The target is L-ectoine synthase from Pseudomonas.

Target sequence: MFVRNKSDIEKTAHFVEWGAGTSHRLLTEKDGMGYTVCHTVVRAGTESLLHYRNHLEACYCIAGEGEIEDMEGNVYPIRPGDIYVLDQHDRHYLRGGKDQDLILVSVFNPPLKGDERHNLNDASGSAY

Starting nanobody, numbered sequentially along the chain: EVQLVESGGGLVQPGGSLRLSCAASGRTKNIYAMAWFRQAPGQEREFVAGIIVSDGSTLYADSVRGRFTNSRDNSKNTLYLQMNSLRAEDTAVYYCAALVAIGDEDEDPFDYMDYWGQGTLVTVSS

The two are predicted to dock like this:
């Protein structure tokens, strides 16, 4: 049994920032739970095309607003209390709100290692 | 969607140099990574060099490290491959590729690419 706070991991490799948001990986593969849990921020006014080919994902909205769009052009607004589920490894657009960040609890199975960043300068060939 | 057009291929003697270009068009603002791959006759396609757009980090296959330089002109959305000290084993069709859909970038950003060019032939022979 343990307790972990988002701030405890902000200075570690389990905090990842991309241009459209942040991911605090609060549970990772090494924790042995069979899944990853993240605090995810999708910044207001941003759009990302996402495709997790190696993990199923479910995201629960805890604050803010945004939307998700499938590859057929169907757009779903996301509000606090909504969960969206990528149960077919679905390629999708994810957008923060116009004026508000979209704040999610993201769950992955199988788990992420939590520090998967490709280090191009240290790798030899296609190594991870 | 993103379109990729390679150019600069041709015939060159061993020890020579070529510069390949890949012009990206379409929805290029969301490109996360770009790369060069090559395929020799009877061989599987192999990674040559890659770049992460946001920070300019580059990765090279061991067979080309020190001879090839991968670079990108952000203002023109163009990826370059400067190939020096060319050898007969560098003969291949060279493909440009781009990754736009993120998610698996935490693993190997060059293991899967969303968009591919049609390729440009490089022949190294005397």
């Amino acid at each position: 049994m343990f307790v972990r706070n988002k701030s405890d991991i902000e200075k570690t490799a389990h905090f990842v920032e991309w241009g459209a948001g942040t991911s605090h990986r609060l549970l990772t593969e090494k924790d042995g739970m069979g899944y990853t849990v993240c605090h995810t921020v999708v910044r207001a006014g941003t759009e990302s095309l996402l495709h997790y080919r190696n993990h199923l994902e479910a995201c629960y909205c805890i604050a803010g607003e945004g939307e998700i769009e499938d590859m057929e052009g169907n757009v779903y607004p996301i509000r606090p209390g909504d969960i969206y589920v990528l149960d077919q490894h679905d390629r999708h657009y994810l957008r923060g709100g116009k004026d508000q960040d979209l704040i999610l609890v993201s769950v992955f199975n199988p788990p992420l290692k939590g520090d998967e960043r490709h280090n191009l300068n240290d790798a030899s060939g296609s190594a991870y | 969607e993103v379109q990729l057009v390679e150019s600069g291929g041709g015939l060159v003697q061993p020890g020579g140099s070529l510069r390949l270009s890949c012009a990206a068009s379409g929805r290029t603002k969301n490109i996360y990574a770009m790369a060069w791959f090559r395929q020799a006759p009877g061989q599987e396609r192999e990674f040559v060099a890659g770049i992460i757009v946001s920070d300019g980090s580059t990765l090279y296959a061991d067979s080309v490290r020190g001879r090839f330089t991968n670079s990108r002109d952000n203002s023109k959305n163009t990826l370059y491959l400067q190939m020096n000290s060319l050898r007969a084993e560098d003969t291949a069709v060279y493909y440009c590729a781009a990754l736009v859909a993120i998610g698996d970038e935490d693993e190997d950003p060059f293991d899967y690419m969303d968009y591919w060019g049609q390729g440009t032939l490089v022949t190294v022979s005397s």

All structures and effects on binding are computational predictions, not measurements.

The first mutant, Ser54Phe/Asp106Glu, alters CDR2 and CDR3 of a starting design that cannot be placed reliably on the target. Predicted binding is stronger, and this mutant becomes the template, the design on which further mutations are made. Phe54 lies against target Trp18 and Gly19, while Glu106 only grazes target Asn54 and Glu116. The aromatic contact may help settle the pose, although the mutations are not separated here.

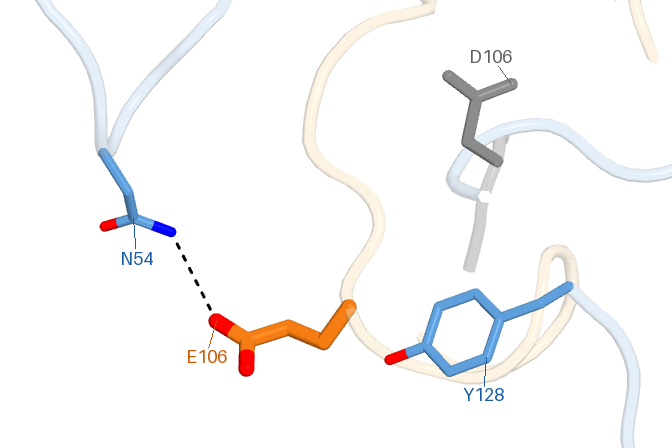
Asp106Glu near target Asn54 and Tyr128, with the earlier binder overlaid on the new pose, the old side chain gray, the new one orange and target residues blue. Here and below, any dashes link polar atoms that lie close in one sampled model; the discussion ignores those that don't recur across predictions.

Ser57Pro/Ile102Phe/Glu107Asp comes next. In CDR2, Ser57 contacts target Leu120. In CDR3, Ile102 touches target Trp18, Leu50 and Arg117 and forms backbone hydrogen bonds with Leu49 and His51, while Glu107 has no persistent partner. The mutant is predicted to bind more weakly and is discarded. Its pose is uncertain, so contacts cannot show which mutation is responsible.

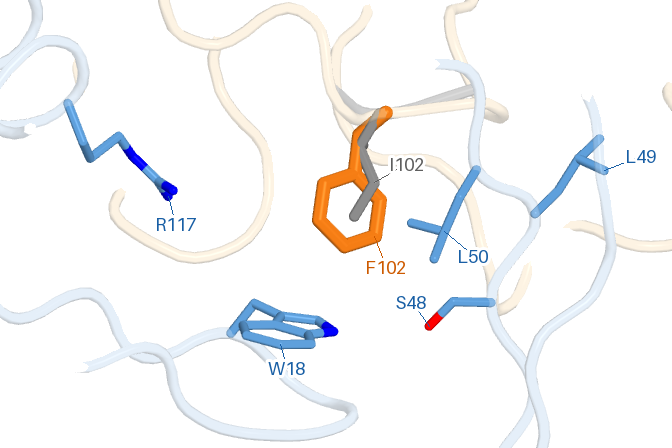
Ile102Phe with target Trp18, Leu49, Leu50 and Arg117.

Glu105Pro replaces a CDR3 residue that forms a salt bridge with target Arg117. Predicted binding strengthens, and proline is retained. The binder shifts, setting Pro105 against target Tyr52, Leu112 and Glu116. Binder Glu106 gains a hydrogen bond to target His55, while Tyr32 and Ile102 leave target Trp18. A compact, uncharged ring probably suits this partly hydrophobic site and may also stiffen the loop.

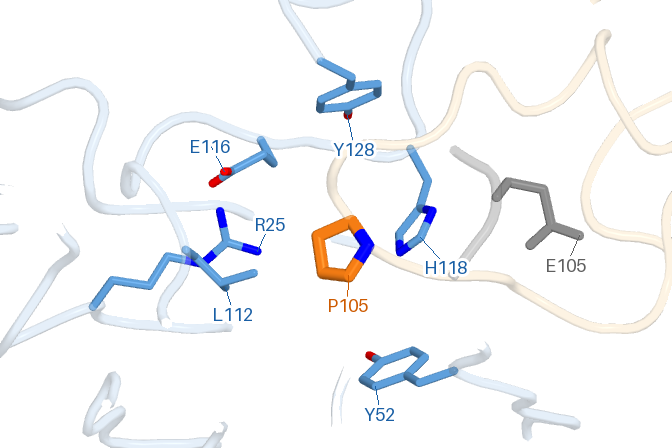
Glu105Pro near target Tyr52, Leu112 and Glu116, with the earlier binder overlaid on the new pose.

In CDR1, Asn30Leu removes hydrogen bonds to target Glu47, including its backbone. The mutant is predicted to bind more tightly and becomes the template. Leu30 rests against target Glu47 and Ser48, although binder Asp104 loses a hydrogen bond to target Asn54. Covering this strand with a nonpolar side chain may be worth more than hydrogen bonds that compete with water.

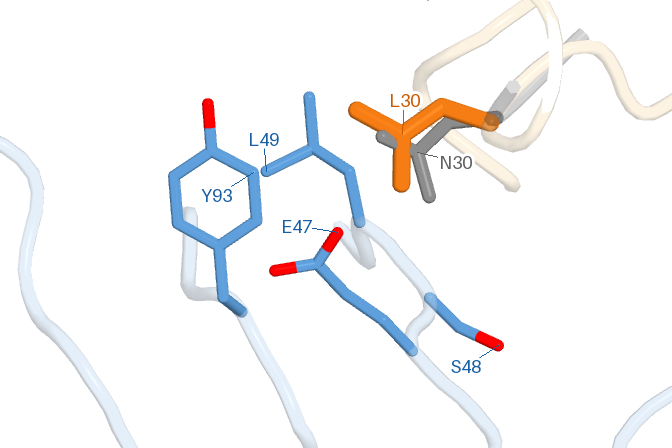
Asn30Leu beside target Glu47 and Ser48.

Pro105Glu restores the original residue where proline contacts target Tyr52, Leu112 and Glu116. Predicted binding is weaker, so proline stays. The pose moves, and Glu105 sits near the negative charge of target Glu116. Binder Asp104 gains a salt bridge with target Arg53 but loses Tyr52 and Asn54. Repulsion and the loss of the ring's contacts probably outweigh that gain and the renewed contacts with target Trp18.

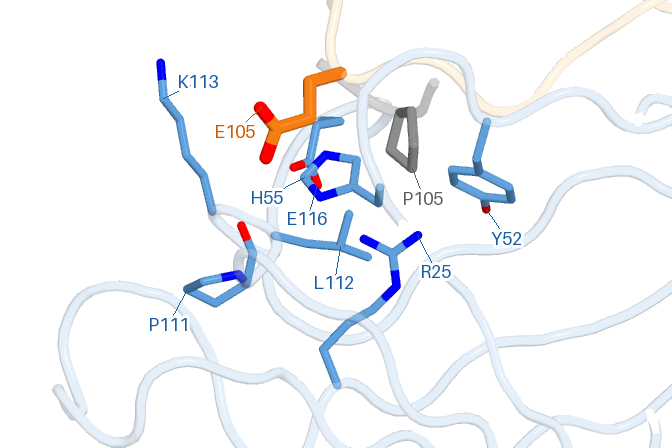
Pro105Glu with target Tyr52, Leu112 and Glu116.

Ala101Gln/Ile102Ser changes adjacent CDR3 residues. Ala101 touches target Leu49, while Ile102 lies against target Leu50 and pairs its backbone with Leu49 and His51. Predicted binding is much weaker, and the pair is dropped. Gln101 and Ser102 form new hydrogen bonds to target Arg91 and Arg117, respectively, but position 102 loses Leu50 and the backbone bond to His51. Binder Val100 also leaves Leu49. Polar contacts appear to be a poor substitute for this close strand pairing, though either mutation could be responsible.

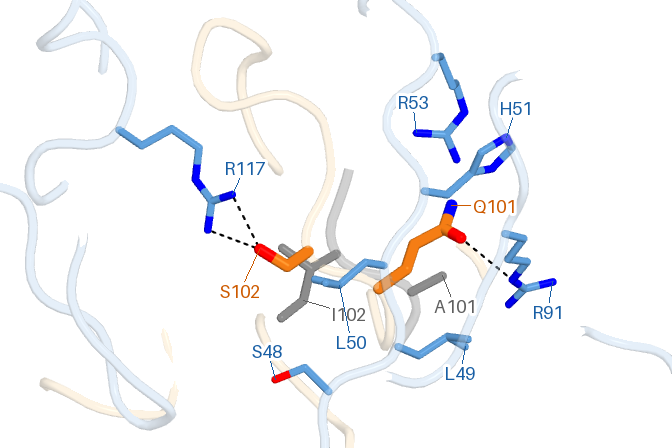
Ala101Gln/Ile102Ser with target Leu49, Leu50, His51, Arg91 and Arg117.

Phe54Thr shrinks the CDR2 side chain that covers target Glu17, Trp18 and Gly19. This mutant is predicted to bind far more weakly, and phenylalanine is kept. Thr54 reaches only Gly19, suggesting that the broad aromatic surface against Trp18 is a major contribution.

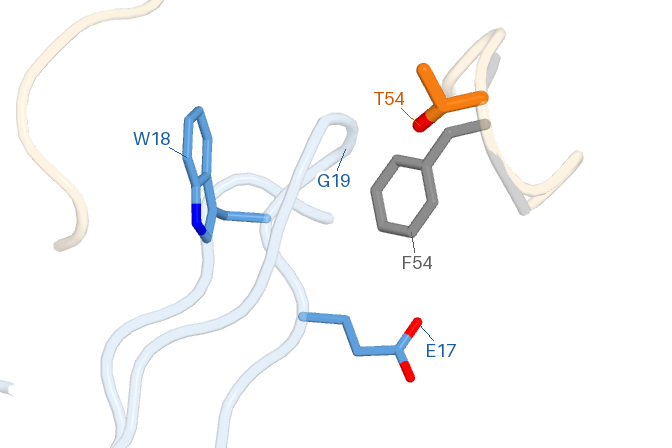
Phe54Thr beside target Glu17, Trp18 and Gly19.

In Leu59Ala/Phe110Tyr/Tyr112Phe, the CDR2 residue Leu59 initially contacts target Leu120, Ser126 and Tyr128. In CDR3, Phe110 also contacts Leu120, and Tyr112 has no lasting partner. Predicted binding is stronger, and all three mutations enter the template. Ala59 and Tyr110 only brush the target, but Phe112 meets target Arg53. Binder Asp114 gains a salt bridge with target Arg91, while Arg27 loses a hydrogen bond to target Tyr93. The new arginine contacts may explain the gain, but no single mutation can be credited.

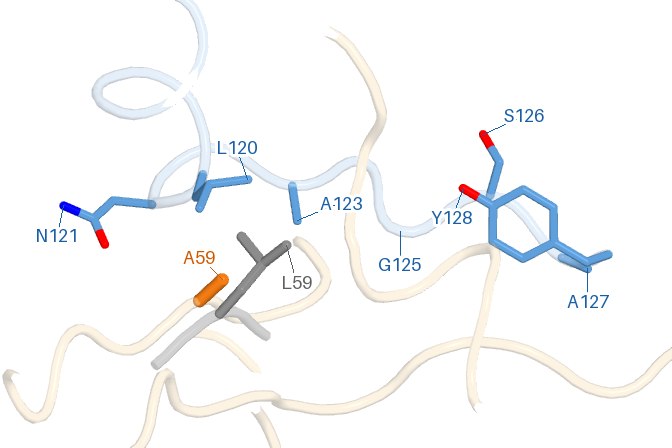
Leu59Ala with target Leu120, Asn121, Ser126 and Tyr128.

Ser57Val alters a CDR2 residue that now has no consistent target contact. Predicted binding is essentially unchanged, and the template keeps serine. Val57 just reaches target Leu120, apparently too lightly to matter.

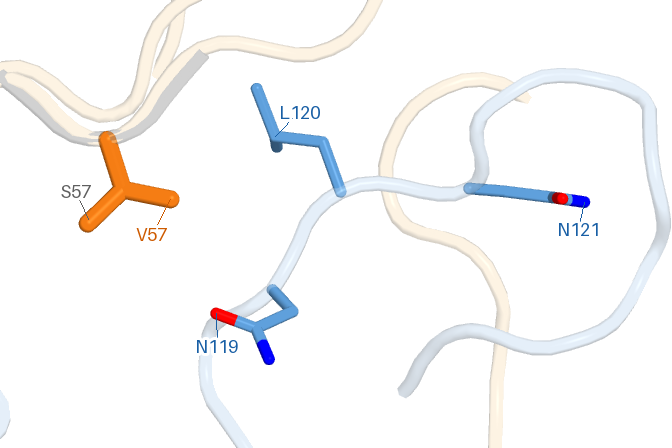
Ser57Val near target Asn119, Leu120 and Asn121.

Ile52Leu/Asp104Thr/Pro105Trp spans CDR2 and CDR3. Ile52 touches target Leu120, and Pro105 contacts target Arg25, Tyr52, Leu112 and Glu116. Asp104 lies along target Tyr52 to His55, hydrogen bonding to the backbone of Arg53 and Asn54. The result is much weaker predicted binding, and the template stands. Leu52 and Trp105 both reach target His118, but Thr104 lacks the backbone bonds and Trp105 gives up Arg25 and Leu112. Disturbed fit at these CDR3 positions is a plausible cause, although the individual effects are unresolved.

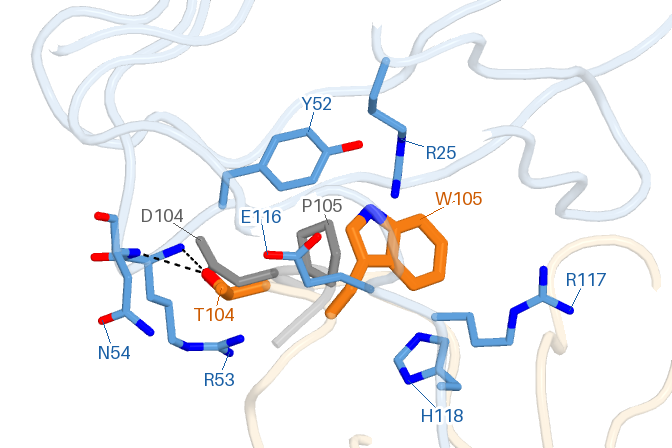
Asp104Thr/Pro105Trp with target Tyr52, Arg53, Asn54, Glu116 and His118.

Tyr32Trp/Phe54Arg/Glu107Lys changes a residue in each CDR. Tyr32 hydrogen bonds to target Arg117, Phe54 covers target Glu17 to Gly19, and Glu107 forms a salt bridge with target Arg53 and a hydrogen bond with Asn54. The mutant is predicted to bind much more weakly and is set aside. Trp32 and Lys107 lose those polar interactions and make only slight contact. Arg54 still touches target Trp18 and bonds to the Glu17 backbone, but brings positive charge near Arg117. Adding basic residues beside target arginines probably contributes to the decline.

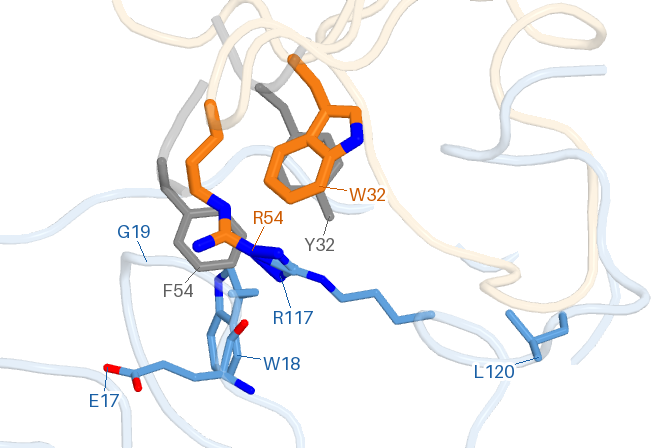
Tyr32Trp/Phe54Arg with target Glu17, Trp18, Gly19 and Arg117.

With Ala59Met/Pro109Asp/Asp111Gln, the residues replaced are Ala59 in CDR2, which grazes target Leu120 and Asn121, and Pro109 and Asp111 in CDR3, which respectively touch target Leu120 and hydrogen bond to Tyr128. Predicted binding weakens, and none is adopted. Met59 extends along target Asn119 to Asp122, Asp109 bonds to target His118, and binder Arg65 gains a salt bridge with Asp122. These additions do not explain the result, but Gln111 loses the Tyr128 bond, and removing proline may loosen the loop.

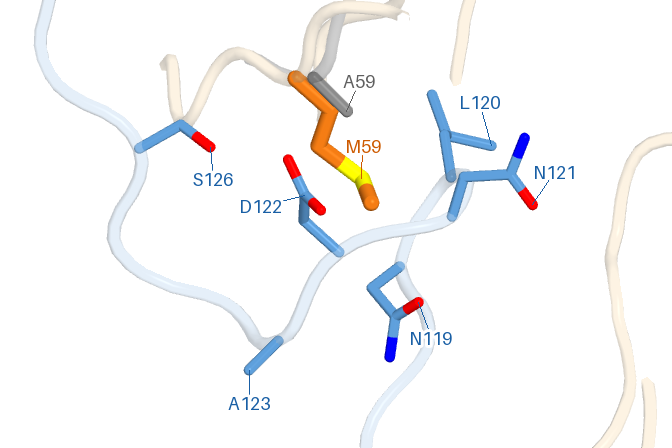
Ala59Met with target Asn119, Leu120, Asn121 and Asp122.

Asp104Trp replaces, on its own, the CDR3 aspartate that bonds to the backbone of target Arg53 and Asn54. Predicted binding is far weaker, so aspartate remains. The binder shifts, and Trp104 contacts target Arg25, Tyr52, Phe108, Leu112, Glu116 and Arg117. The backbone bonds disappear, binder Pro105 loses Leu112 and Glu116, and Glu106 loses its bond to target His55. The bulky ring seems to take over the proline's site at the expense of the loop's polar anchoring.

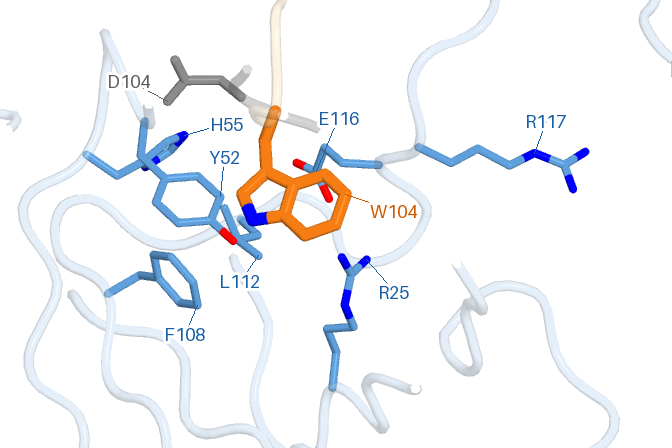
Asp104Trp among target Arg25, Tyr52, Phe108, Leu112, Glu116 and Arg117.

Arg27Asp reverses the charge of a CDR1 residue that forms a salt bridge with target Glu47. The mutant is predicted to bind more weakly and is not kept. Asp27 finds no stable partner, binder Leu30 loses target Ser48, and the bridge from binder Asp114 to target Arg91 breaks. Positive charge opposite Glu47 probably helps hold this edge of the interface.

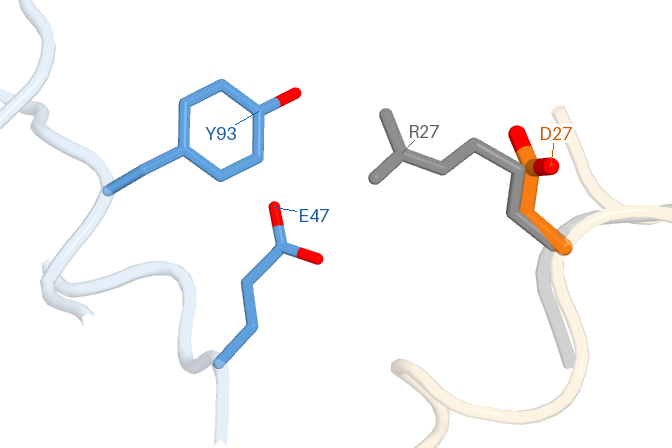
Arg27Asp near target Glu47 and Tyr93.

Val100Gly removes a CDR3 side chain that rests on target Leu49. Predicted binding is weaker, and valine is retained. Gly100 hardly reaches Leu49, and the pose shifts, bringing binder Leu30 to target Tyr93 and Ile102 to Trp18. These contacts apparently fail to offset the lost hydrophobic surface and glycine's greater flexibility.

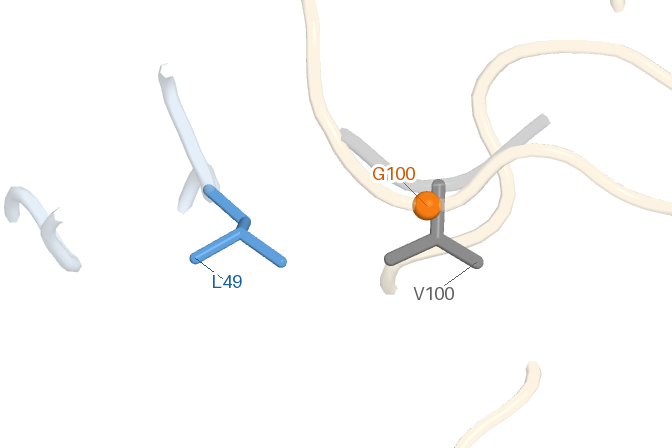
Val100Gly beside target Leu49.

The best design overall is Asn30Leu/Ser54Phe/Leu59Ala/Glu105Pro/Asp106Glu/Phe110Tyr/Tyr112Phe. It is predicted to bind far more tightly than the starting nanobody, with a confidently modelled interface.

Its sequence is: EVQLVESGGGLVQPGGSLRLSCAASGRTKLIYAMAWFRQAPGQEREFVAGIIVFDGSTAYADSVRGRFTNSRDNSKNTLYLQMNSLRAEDTAVYYCAALVAIGDPEEDPYDFMDYWGQGTLVTVSS

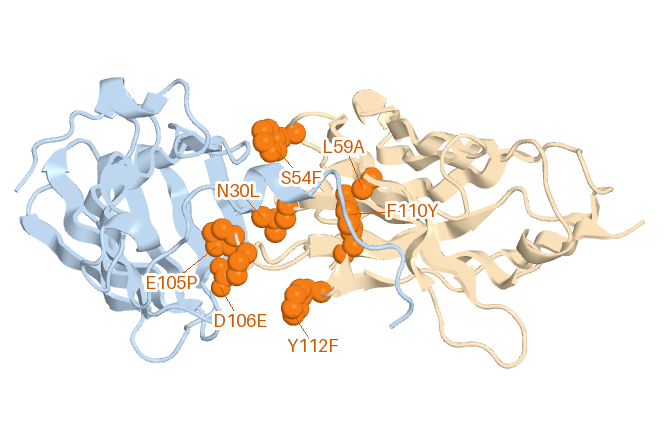
The final complex, with the target pale blue, the binder pale orange and side chains that differ from the start as orange spheres.

Against this target, the predictions favor a binder whose CDR3 follows target Leu49 to His55. Single mutations support Asp104 for bonding to that segment's backbone, Val100 against target Leu49, and a compact proline at 105 beside target Tyr52 and Leu112. They also support an aromatic residue at binder position 54 over target Trp18, and a positive residue at 27 and a nonpolar one at 30 beside target Glu47. Evidence from combined mutations is less specific, but favors keeping Ala101 and Ile102 along the target strand, Tyr32 at target Arg117, Asp111 at target Tyr128, and Glu107 and Phe112 at target Arg53.

The predictions disfavor negative charge at binder positions 27 and 105, bulk at 104, small side chains at 54 and 100, and probably positive charge near target Arg53 and Arg117. Extra contacts around target Leu120 show no clear benefit, and new contacts generally fail to compensate when the backbone hydrogen bonds anchoring CDR3 are lost.